Mutating an antibody Fv against a blue copper domain protein

Our target is a blue (type 1) copper domain-containing protein from Actinomycetota: MQRSTKVTLAAVLFSSVLAACGGSSASESVVIPDTVGLEVHAVSGLKFDASSYTATAGDIEVAYVNEDSIRHTLVVVEGDTKVGSFELKVNKSGDVDLGTINLPAGNYVLLCTVPGHQNMKADLTVK

Our starting binder is an antibody Fv: VH: QVQLVQSGAEVKKPGASVKVSCKASGYTFTLYLMHWVRQAPGQGLEWMGYIDPESGNTKYNEKFKGKATMTSDTSASTAYMELSSLRSDDTAVYYCARSRKTTHTFTYWGQGTTVTVSS VL: DIVMTQSPSTLSASVGDRVTITCKASQSIRSKLAWYQQKPGKAPKLLISDASIRRSGVPSRFSGSGSGTEFTLTISSLQPDDFATYFCQQYYSLPLTFGQGTKLEIK

Computed backbone of the complex, before any changes:
């Protein structure tokens, strides 16, 4: 019989107690679904990991990954207008946030809305 | 539902050429890179290069320049790799694998094509 | 070219064991490291990206850690389905390079 399973359960219970208010899967074992149609990384230097991205029109699953040490957001803009209420947030290195946005074919901009990050942007072409 | 289906096994003599195909389905072919990775018998994985089907642009591992030629046919959603001047040490399994244009990791792989080069 | 060195080359373990596989890069790759599992006659399966992010359909007993030049893959409680060969891959720069592999065998 394995005695170590009781110790493992106790460690998980410590994590569960601290996460009781959240119940989120994002804190310990974040998984990026294979259905993600747009994956964006925040990187050092207040920028995204590419200057342009592409996605297929319709319901787009988006993964936002923080490779930087500070917090970042992700929104979608068409012209000068933010698209809906879509916003992803990452706070520390290794954080992942997931969301879905419906976009018709067109040209958009990805932005970080953290004050001071105004040049953190990239083009998004939806086809 | 994403699938990469490769052409069947090939047996070739030294000096011949072979063209392996990789037919893609379940996604928009031009939005992703198609890579080729080889695995010699009992050996590890070796990246050979990729093609961007949208532009036709390629990047080759320097080791395979002049050996491998990567092309694609967007109307058939098919990537190709041709190996020329085959030698016995070209004997391997050749995989196609898809990546995002911005992130070169491989979620989807073809089943592999065994190329055997023997006298 | 960035050389990826895995250790050990072969690892014998029993069901229920905790195992750790190490991958070292010849220069910093930040967190641009992926782990793959390969079973005989099959294509590799992506387990972990960005050194620590588990992919869809990968059991929670798999975890990755590290940054810079040193990385680990950990299986917390080995299951029969986990006996396979494991590869790390850097995607920081071209050419893309893999470690030589670690064969995980049943004891």
């Amino acid at each position: 019989m394995q005695r170590s399973t009781k110790v493992t359960l106790a460690a998980v219970l410590f994590s569960s107690v601290l996460a009781a208010c959240g119940g989120s899967s994002a804190s310990e074992s974040v998984v990026i679904p294979d259905t993600v149609g747009l994956e964006v990384h925040a990187v050092s230097g207040l920028k995204f990991d590419a200057s342009s991205y592409t996605a297929t029109a319709g319901d787009i699953e988006v993964a936002y990954v923080n490779e930087d040490s500070i917090r970042h957001t992700l929104v979608v803009v068409e012209g000068d207008t933010k698209v809906g209420s879509f916003e992803l947030k990452v706070n520390k290195s290794g954080d992942v946030d997931l969301g879905t946005i419906n976009l018709p074919a067109g040209n958009y901009v990805l932005l970080c809305t953290v004050p001071g990050h105004q040049n953190m942007k990239a083009d998004l072409t939806v086809k | 539902q994403v699938q990469l289906v490769q052409s069947g096994a090939e047996v070739k003599k030294p000096g011949a050429s072979v063209k392996v195909s990789c037919k893609a389905s379940g996604y928009t072919f031009t939005l992703y890179l198609m890579h080729w990775v080889r695995q010699a018998p009992g050996q590890g994985l070796e990246w050979m290069g990729y093609i961007d089907p949208e532009s036709g642009n390629t990047k080759y591992n320097e080791k395979f320049k002049g050996k491998a030629t990567m092309t694609s046919d967007t109307s058939a959603s098919t990537a190709y790799m041709e190996l020329s001047s085959l030698r016995s040490d070209d004997t391997a399994v050749y995989y196609c694998a898809r990546s995002r244009k911005t992130t070169h990791t491989f979620t989807y792989w073809g089943q592999g094509t065994t190329v055997t080069v023997s006298s | 070219d960035i050389v990826m060195t895995q250790s050990p080359s072969t690892l014998s373990a029993s069901v229920g064991d905790r195992v750790t596989i190490t991958c070292k890069a010849s220069q910093s790759i930040r967190s641009k490291l992926a782990w793959y599992q390969q079973k005989p006659g099959k294509a590799p399966k992506l387990l972990i990206s960005d050194a620590s992010i588990r992919r869809s359909g990968v059991p929670s007993r798999f975890s990755g850690s590290g940054s810079g030049t040193e990385f680990t893959l950990t299986i917390s409680s080995l299951q029969p389905d986990d006996f396979a060969t494991y590869f790390c891959q850097q995607y920081y720069s071209l050419p893309l390079t893999f470690g030589q592999g670690t064969k995980l065998e049943i004891k």

Binder residues are marked HC for heavy chain or LC for light chain, and numbering runs sequentially along each chain. Every structure and binding effect here comes from computation, with nothing measured.

Let's look at the site. LC Arg54 and Ser56 make backbone hydrogen bonds with Ile32 in a target loop, while LC Ile53 rests against target Ile32, Val65 and Val96. Nearby is an acidic patch, where target Glu39 pairs with HC Arg100 and LC Arg55, and target Glu67 with LC Lys32. Elsewhere, HC Thr102 meets target Ala50 and Tyr53, HC Leu31 touches target Ala55, and HC Glu54 pairs with target Lys127. Each mutant is built on and compared with the best design so far, the current lead.

1. We begin with HC R100W and HC T107A, and the predicted binding outlook is strongly negative. In CDR-H3, Arg100 forms a salt bridge with target Glu39 and a hydrogen bond to the backbone of Val36, whereas Thr107 only grazes target Asp34. The mutant cannot be placed reliably on the target. Trading a positive charge for a bulky ring is the likelier cause.

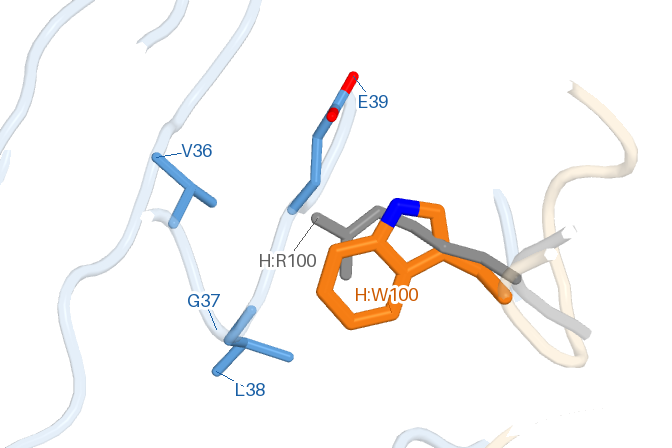
HC R100W beside target Val36 to Glu39, with the old side chain gray, the new one orange and target residues blue. These views use one predicted model apiece and draw its polar contacts as dashes; the text follows the consensus of the predictions, so the two can differ.

2. Once HC L31D and LC K32R are made, the modelled interaction is severely undermined. Leu31, in CDR-H1, normally lies against target Ala55, and Lys32, in CDR-L1, pairs with target Glu67. Now no convincing complex forms. Arginine keeps the positive charge, so suspicion falls on putting aspartate at a nonpolar contact.

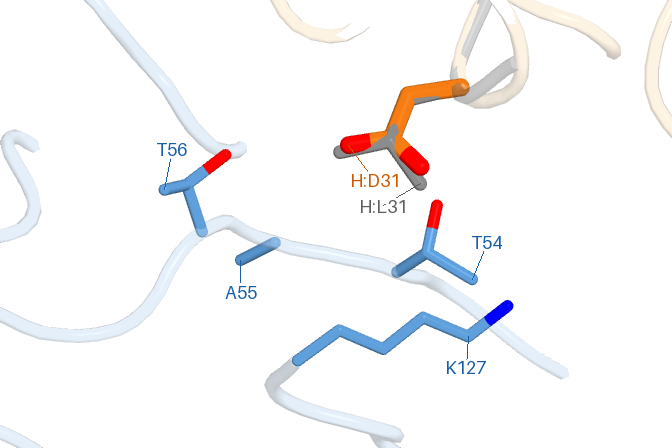
HC L31D, overlaid on the current lead's pose, near target Thr54, Ala55 and Thr56.

3. Our model suggests that HC L31F with LC R55P greatly hinders recognition, leaving the binding mode uncertain. Proline in CDR-L2 removes the side chain that touches target Ile32 and pairs with Glu39, and it restricts the backbone. Phenylalanine may also fit poorly against target Ala55; we cannot separate the two effects.

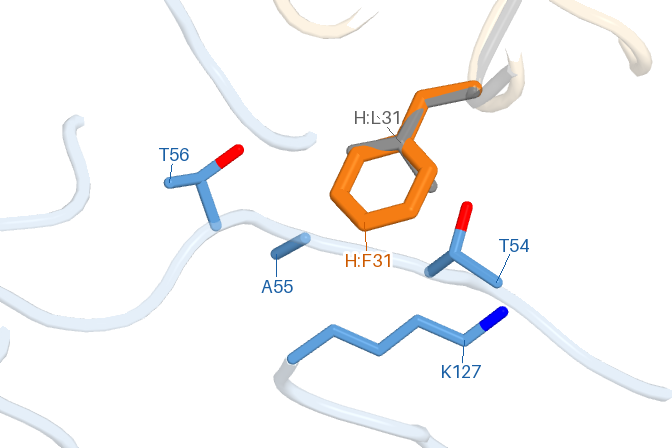
HC L31F, overlaid on the current lead's pose, near target Thr54, Ala55 and Thr56.

4. For HC L31D with LC R30Y, the predicted verdict is a badly impaired binder, with no dependable placement. LC Arg30 has no steady target contact to lose, while HC Leu31 has target Ala55. Aspartate has now fared poorly with two different partners, which suggests that leucine's nonpolar contact matters.

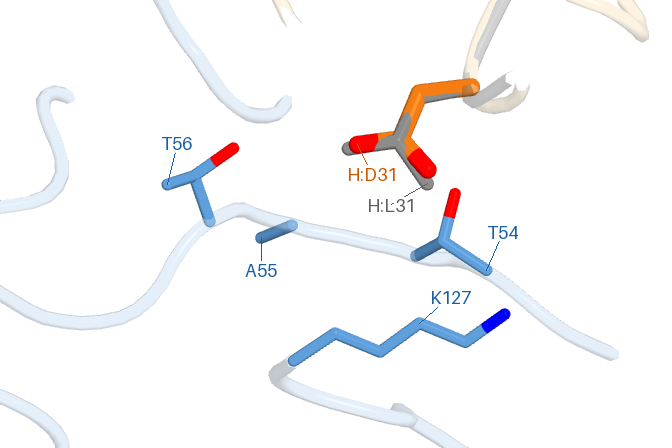
HC L31D, overlaid on the current lead's pose, with target Thr54 to Thr56 and Lys127.

5. Next come LC R54W and LC R55L, computed to be strongly destabilizing for binding. The model finds no settled complex. LC Arg54 holds target Ile32 through its backbone, which tryptophan could in principle still do. Leucine, however, cannot replace the salt bridge from LC Arg55 to target Glu39, a plausible source of the loss.

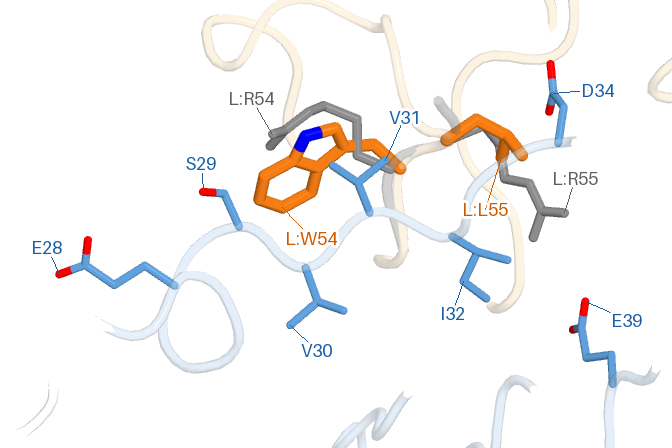
LC R54W and R55L, overlaid on the current lead's pose, near target Val31, Ile32 and Glu39.

6. With LC R55K and LC S56N, the predicted outlook is strongly negative, and the docking is unreliable. Lysine keeps the charge but lacks arginine's reach and flat guanidinium group, which may be needed to engage both Ile32 and Glu39 on the target. Alternatively, asparagine may crowd target Pro33, which serine touches.

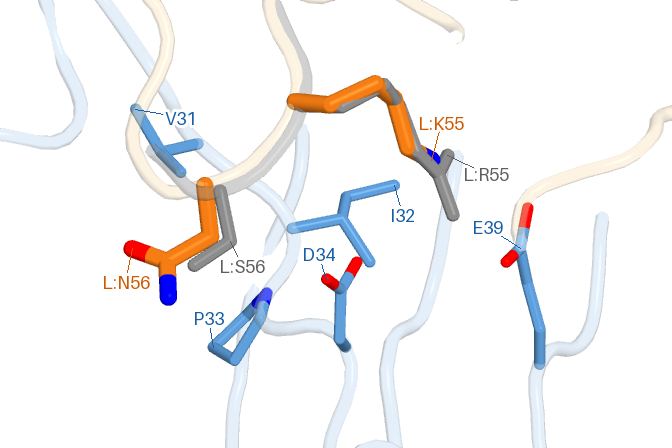
LC R55K and S56N, overlaid on the current lead's pose, near target Ile32, Pro33 and Glu39.

7. Once HC T103R and LC S56G are made, the predicted interaction is greatly strengthened. In CDR-H3, Thr103 hardly reaches target Asp49. Arginine forms salt bridges with target Asp49 and Glu39, and lies against His41 with a hydrogen bond. LC Gly56 keeps the backbone bond to target Ile32 but gives up Pro33. HC Arg100 loses its bridge to target Glu39, and LC Ile53 leaves target Val96. The longer reach into the acidic patch probably outweighs these losses. Both mutations go forward in the current lead.

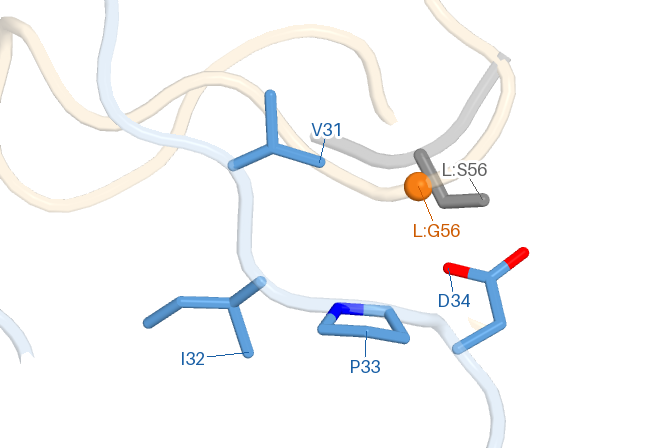
LC S56G beside target Val31, Ile32, Pro33 and Asp34.

8. Our model suggests that HC R103S with LC I53V hinders recognition. Serine keeps none of arginine's contacts. Valine stays on target Ile32 but exchanges Val65 for Val96. Meanwhile, HC Arg100 regains its bridge to target Glu39 and loses its bonds to the backbone of Val36 and Gly37. The emptied space at HC 103 is a likely cost, though valine may contribute.

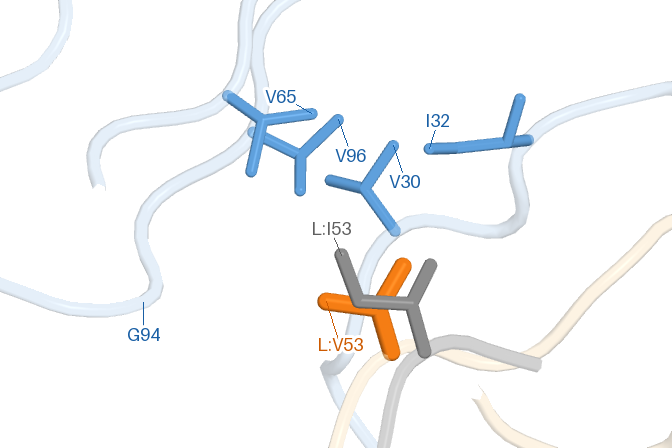
LC I53V among target Ile32, Val65 and Val96.

9. For HC L31E with HC R103T, the computed verdict is a much weaker binder. Glutamate keeps contact with target Thr54 but loses Ala55, and threonine offers only a hydrogen bond to target Asp49. The whole Fv shifts. Despite some new contacts, HC Glu54 loses its bridge to target Lys127, and HC Thr28 its hydrogen bond to target Thr56. Local changes can disturb the wider interface.

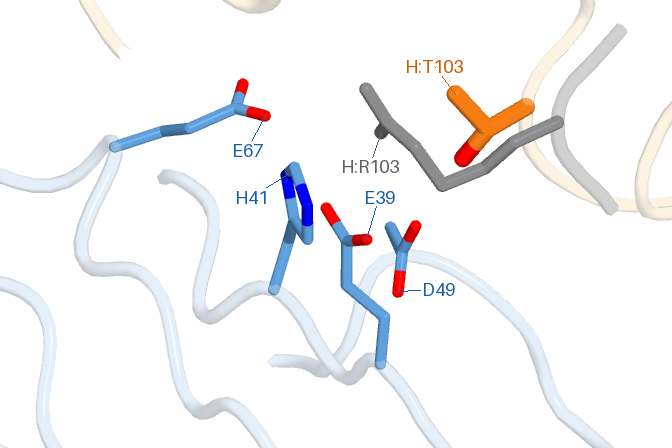
HC R103T with target Glu39, His41, Asp49 and Glu67.

10. Now take LC I53Y and LC G56S, predicted to be strongly destabilizing for binding, with no trustworthy complex. Serine simply restores the starting residue, which makes the same backbone bond to target Ile32 as glycine. We can therefore suspect that tyrosine is too large for isoleucine's place against target Ile32 and Val65.

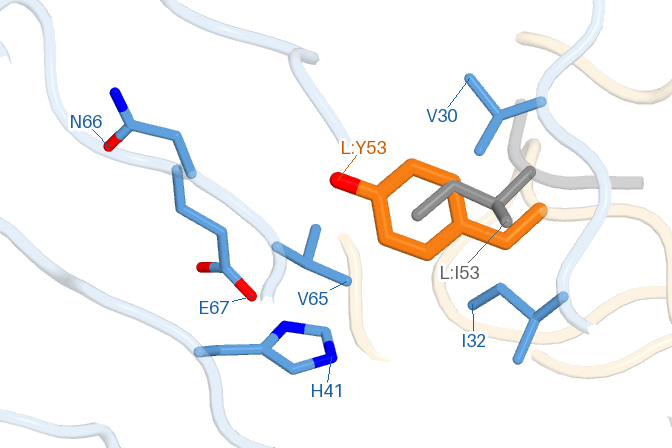
LC I53Y near target Ile32, His41, Val65 and Glu67.

11. With HC R103I and LC G56S, the predicted outlook is about neutral, so the current lead stays. Isoleucine loses arginine's salt bridges but still presses against target Glu39 and His41. Serine adds contact with target Pro33 and a bond to the backbone of Asp34. HC Arg100 takes over target Glu39 from LC Arg55. Notice that this mutant differs from the start only at HC 103, so packing there appears valuable even without charge.

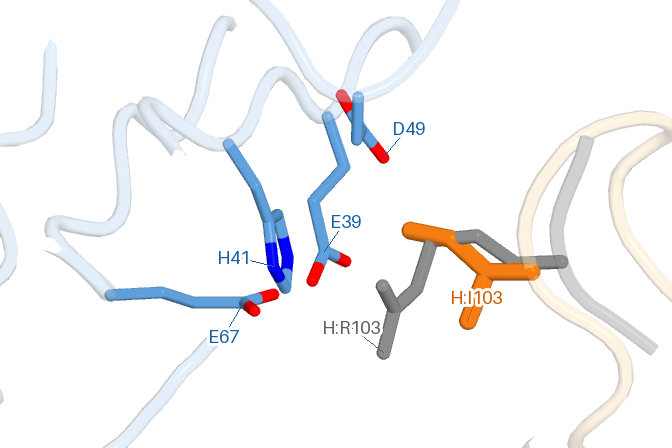
HC R103I with target Glu39, His41, Asp49 and Glu67.

12. Once HC H104P and LC R54K are made, the modelled interaction is strengthened, and this mutant becomes the current lead. Neither residue at HC 104 steadily touches the target. Lysine retains target Val31 and the backbone bond to Ile32, while dropping Ser29 and Val30. These contacts do not explain the gain; perhaps proline stiffens CDR-H3 in a useful shape.

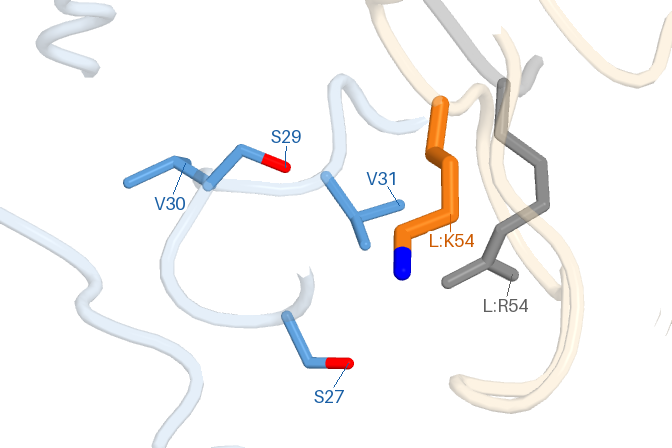
LC R54K beside target Ser27, Ser29, Val30 and Val31.

13. Our model suggests that HC R103S with LC G56S severely hinders recognition, and it cannot settle on a binding mode. Serine at LC 56 is tolerated in mutant 11, where it keeps the bond to target Ile32. That points toward HC 103, where serine is probably too short to cover target Glu39 and His41.

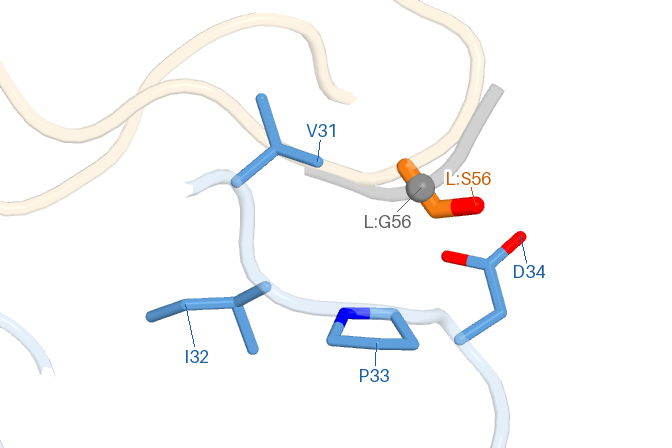
LC G56S beside target Val31, Ile32, Pro33 and Asp34.

14. For HC T28N with LC Y92E, the predicted verdict is an improved binder, and both mutations are kept. In CDR-H1, Thr28 hydrogen-bonds to target Thr56 and the backbone of Lys127, which asparagine only brushes. LC 92, in CDR-L3, has no steady contact before or after. HC Leu31 also loses a backbone bond to target Thr54, and HC Arg103 leaves target Glu39. The contacts leave this gain unexplained.

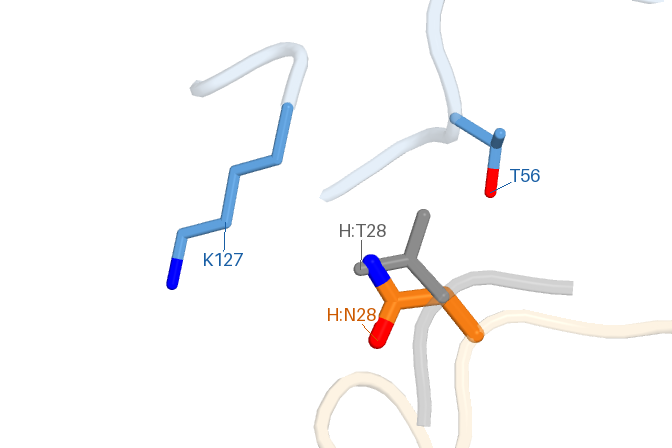
HC T28N with target Thr56 and Lys127.

The best design overall is mutant 14, predicted to bind far better than the start. It carries HC T28N, T103R and H104P, together with LC R54K, S56G and Y92E.

Here is its sequence: VH: QVQLVQSGAEVKKPGASVKVSCKASGYNFTLYLMHWVRQAPGQGLEWMGYIDPESGNTKYNEKFKGKATMTSDTSASTAYMELSSLRSDDTAVYYCARSRKTRPTFTYWGQGTTVTVSS VL: DIVMTQSPSTLSASVGDRVTITCKASQSIRSKLAWYQQKPGKAPKLLISDASIKRGGVPSRFSGSGSGTEFTLTISSLQPDDFATYFCQQYESLPLTFGQGTKLEIK

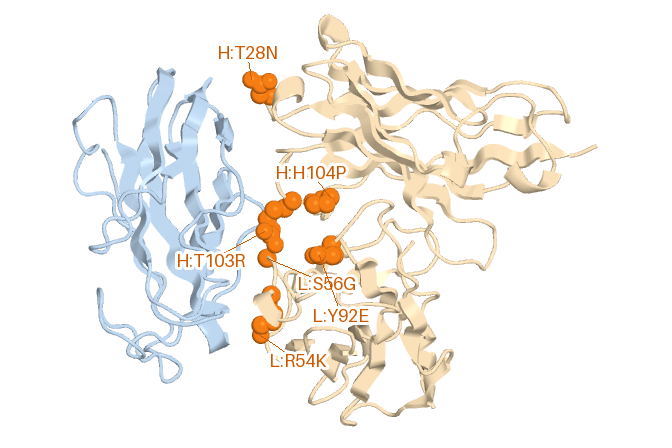
The final complex, with the target pale blue, the binder pale orange and side chains that differ from the start as orange spheres.

So what does this target want? The predictions favor long, positive side chains facing its acidic patch. In the final model, HC Arg100 and LC Arg55 pair with target Glu39, LC Lys32 with target Glu67, and HC Arg103 with target Asp49 and Glu67 while contacting His41. Isoleucine also serves at HC 103, apparently through packing.

Around that patch, the predictions favor aliphatic residues: HC Leu31 on the target strand from Thr54 to Thr56, and LC Ile53 against target Ile32, Val65 and Val96. They retain HC Thr102 against target Ala50 and Tyr53, and acidic HC Glu54 opposite target Lys127. LC 54 and 56 hold target Ile32 through their backbones, with small glycine or serine suiting LC 56.

The predictions discourage acids at HC 31, short polar residues at HC 103, bulky aromatics at these contact positions, and replacing HC Arg100 or LC Arg55. Because the mutations come in pairs, most of these single-position preferences remain inferences.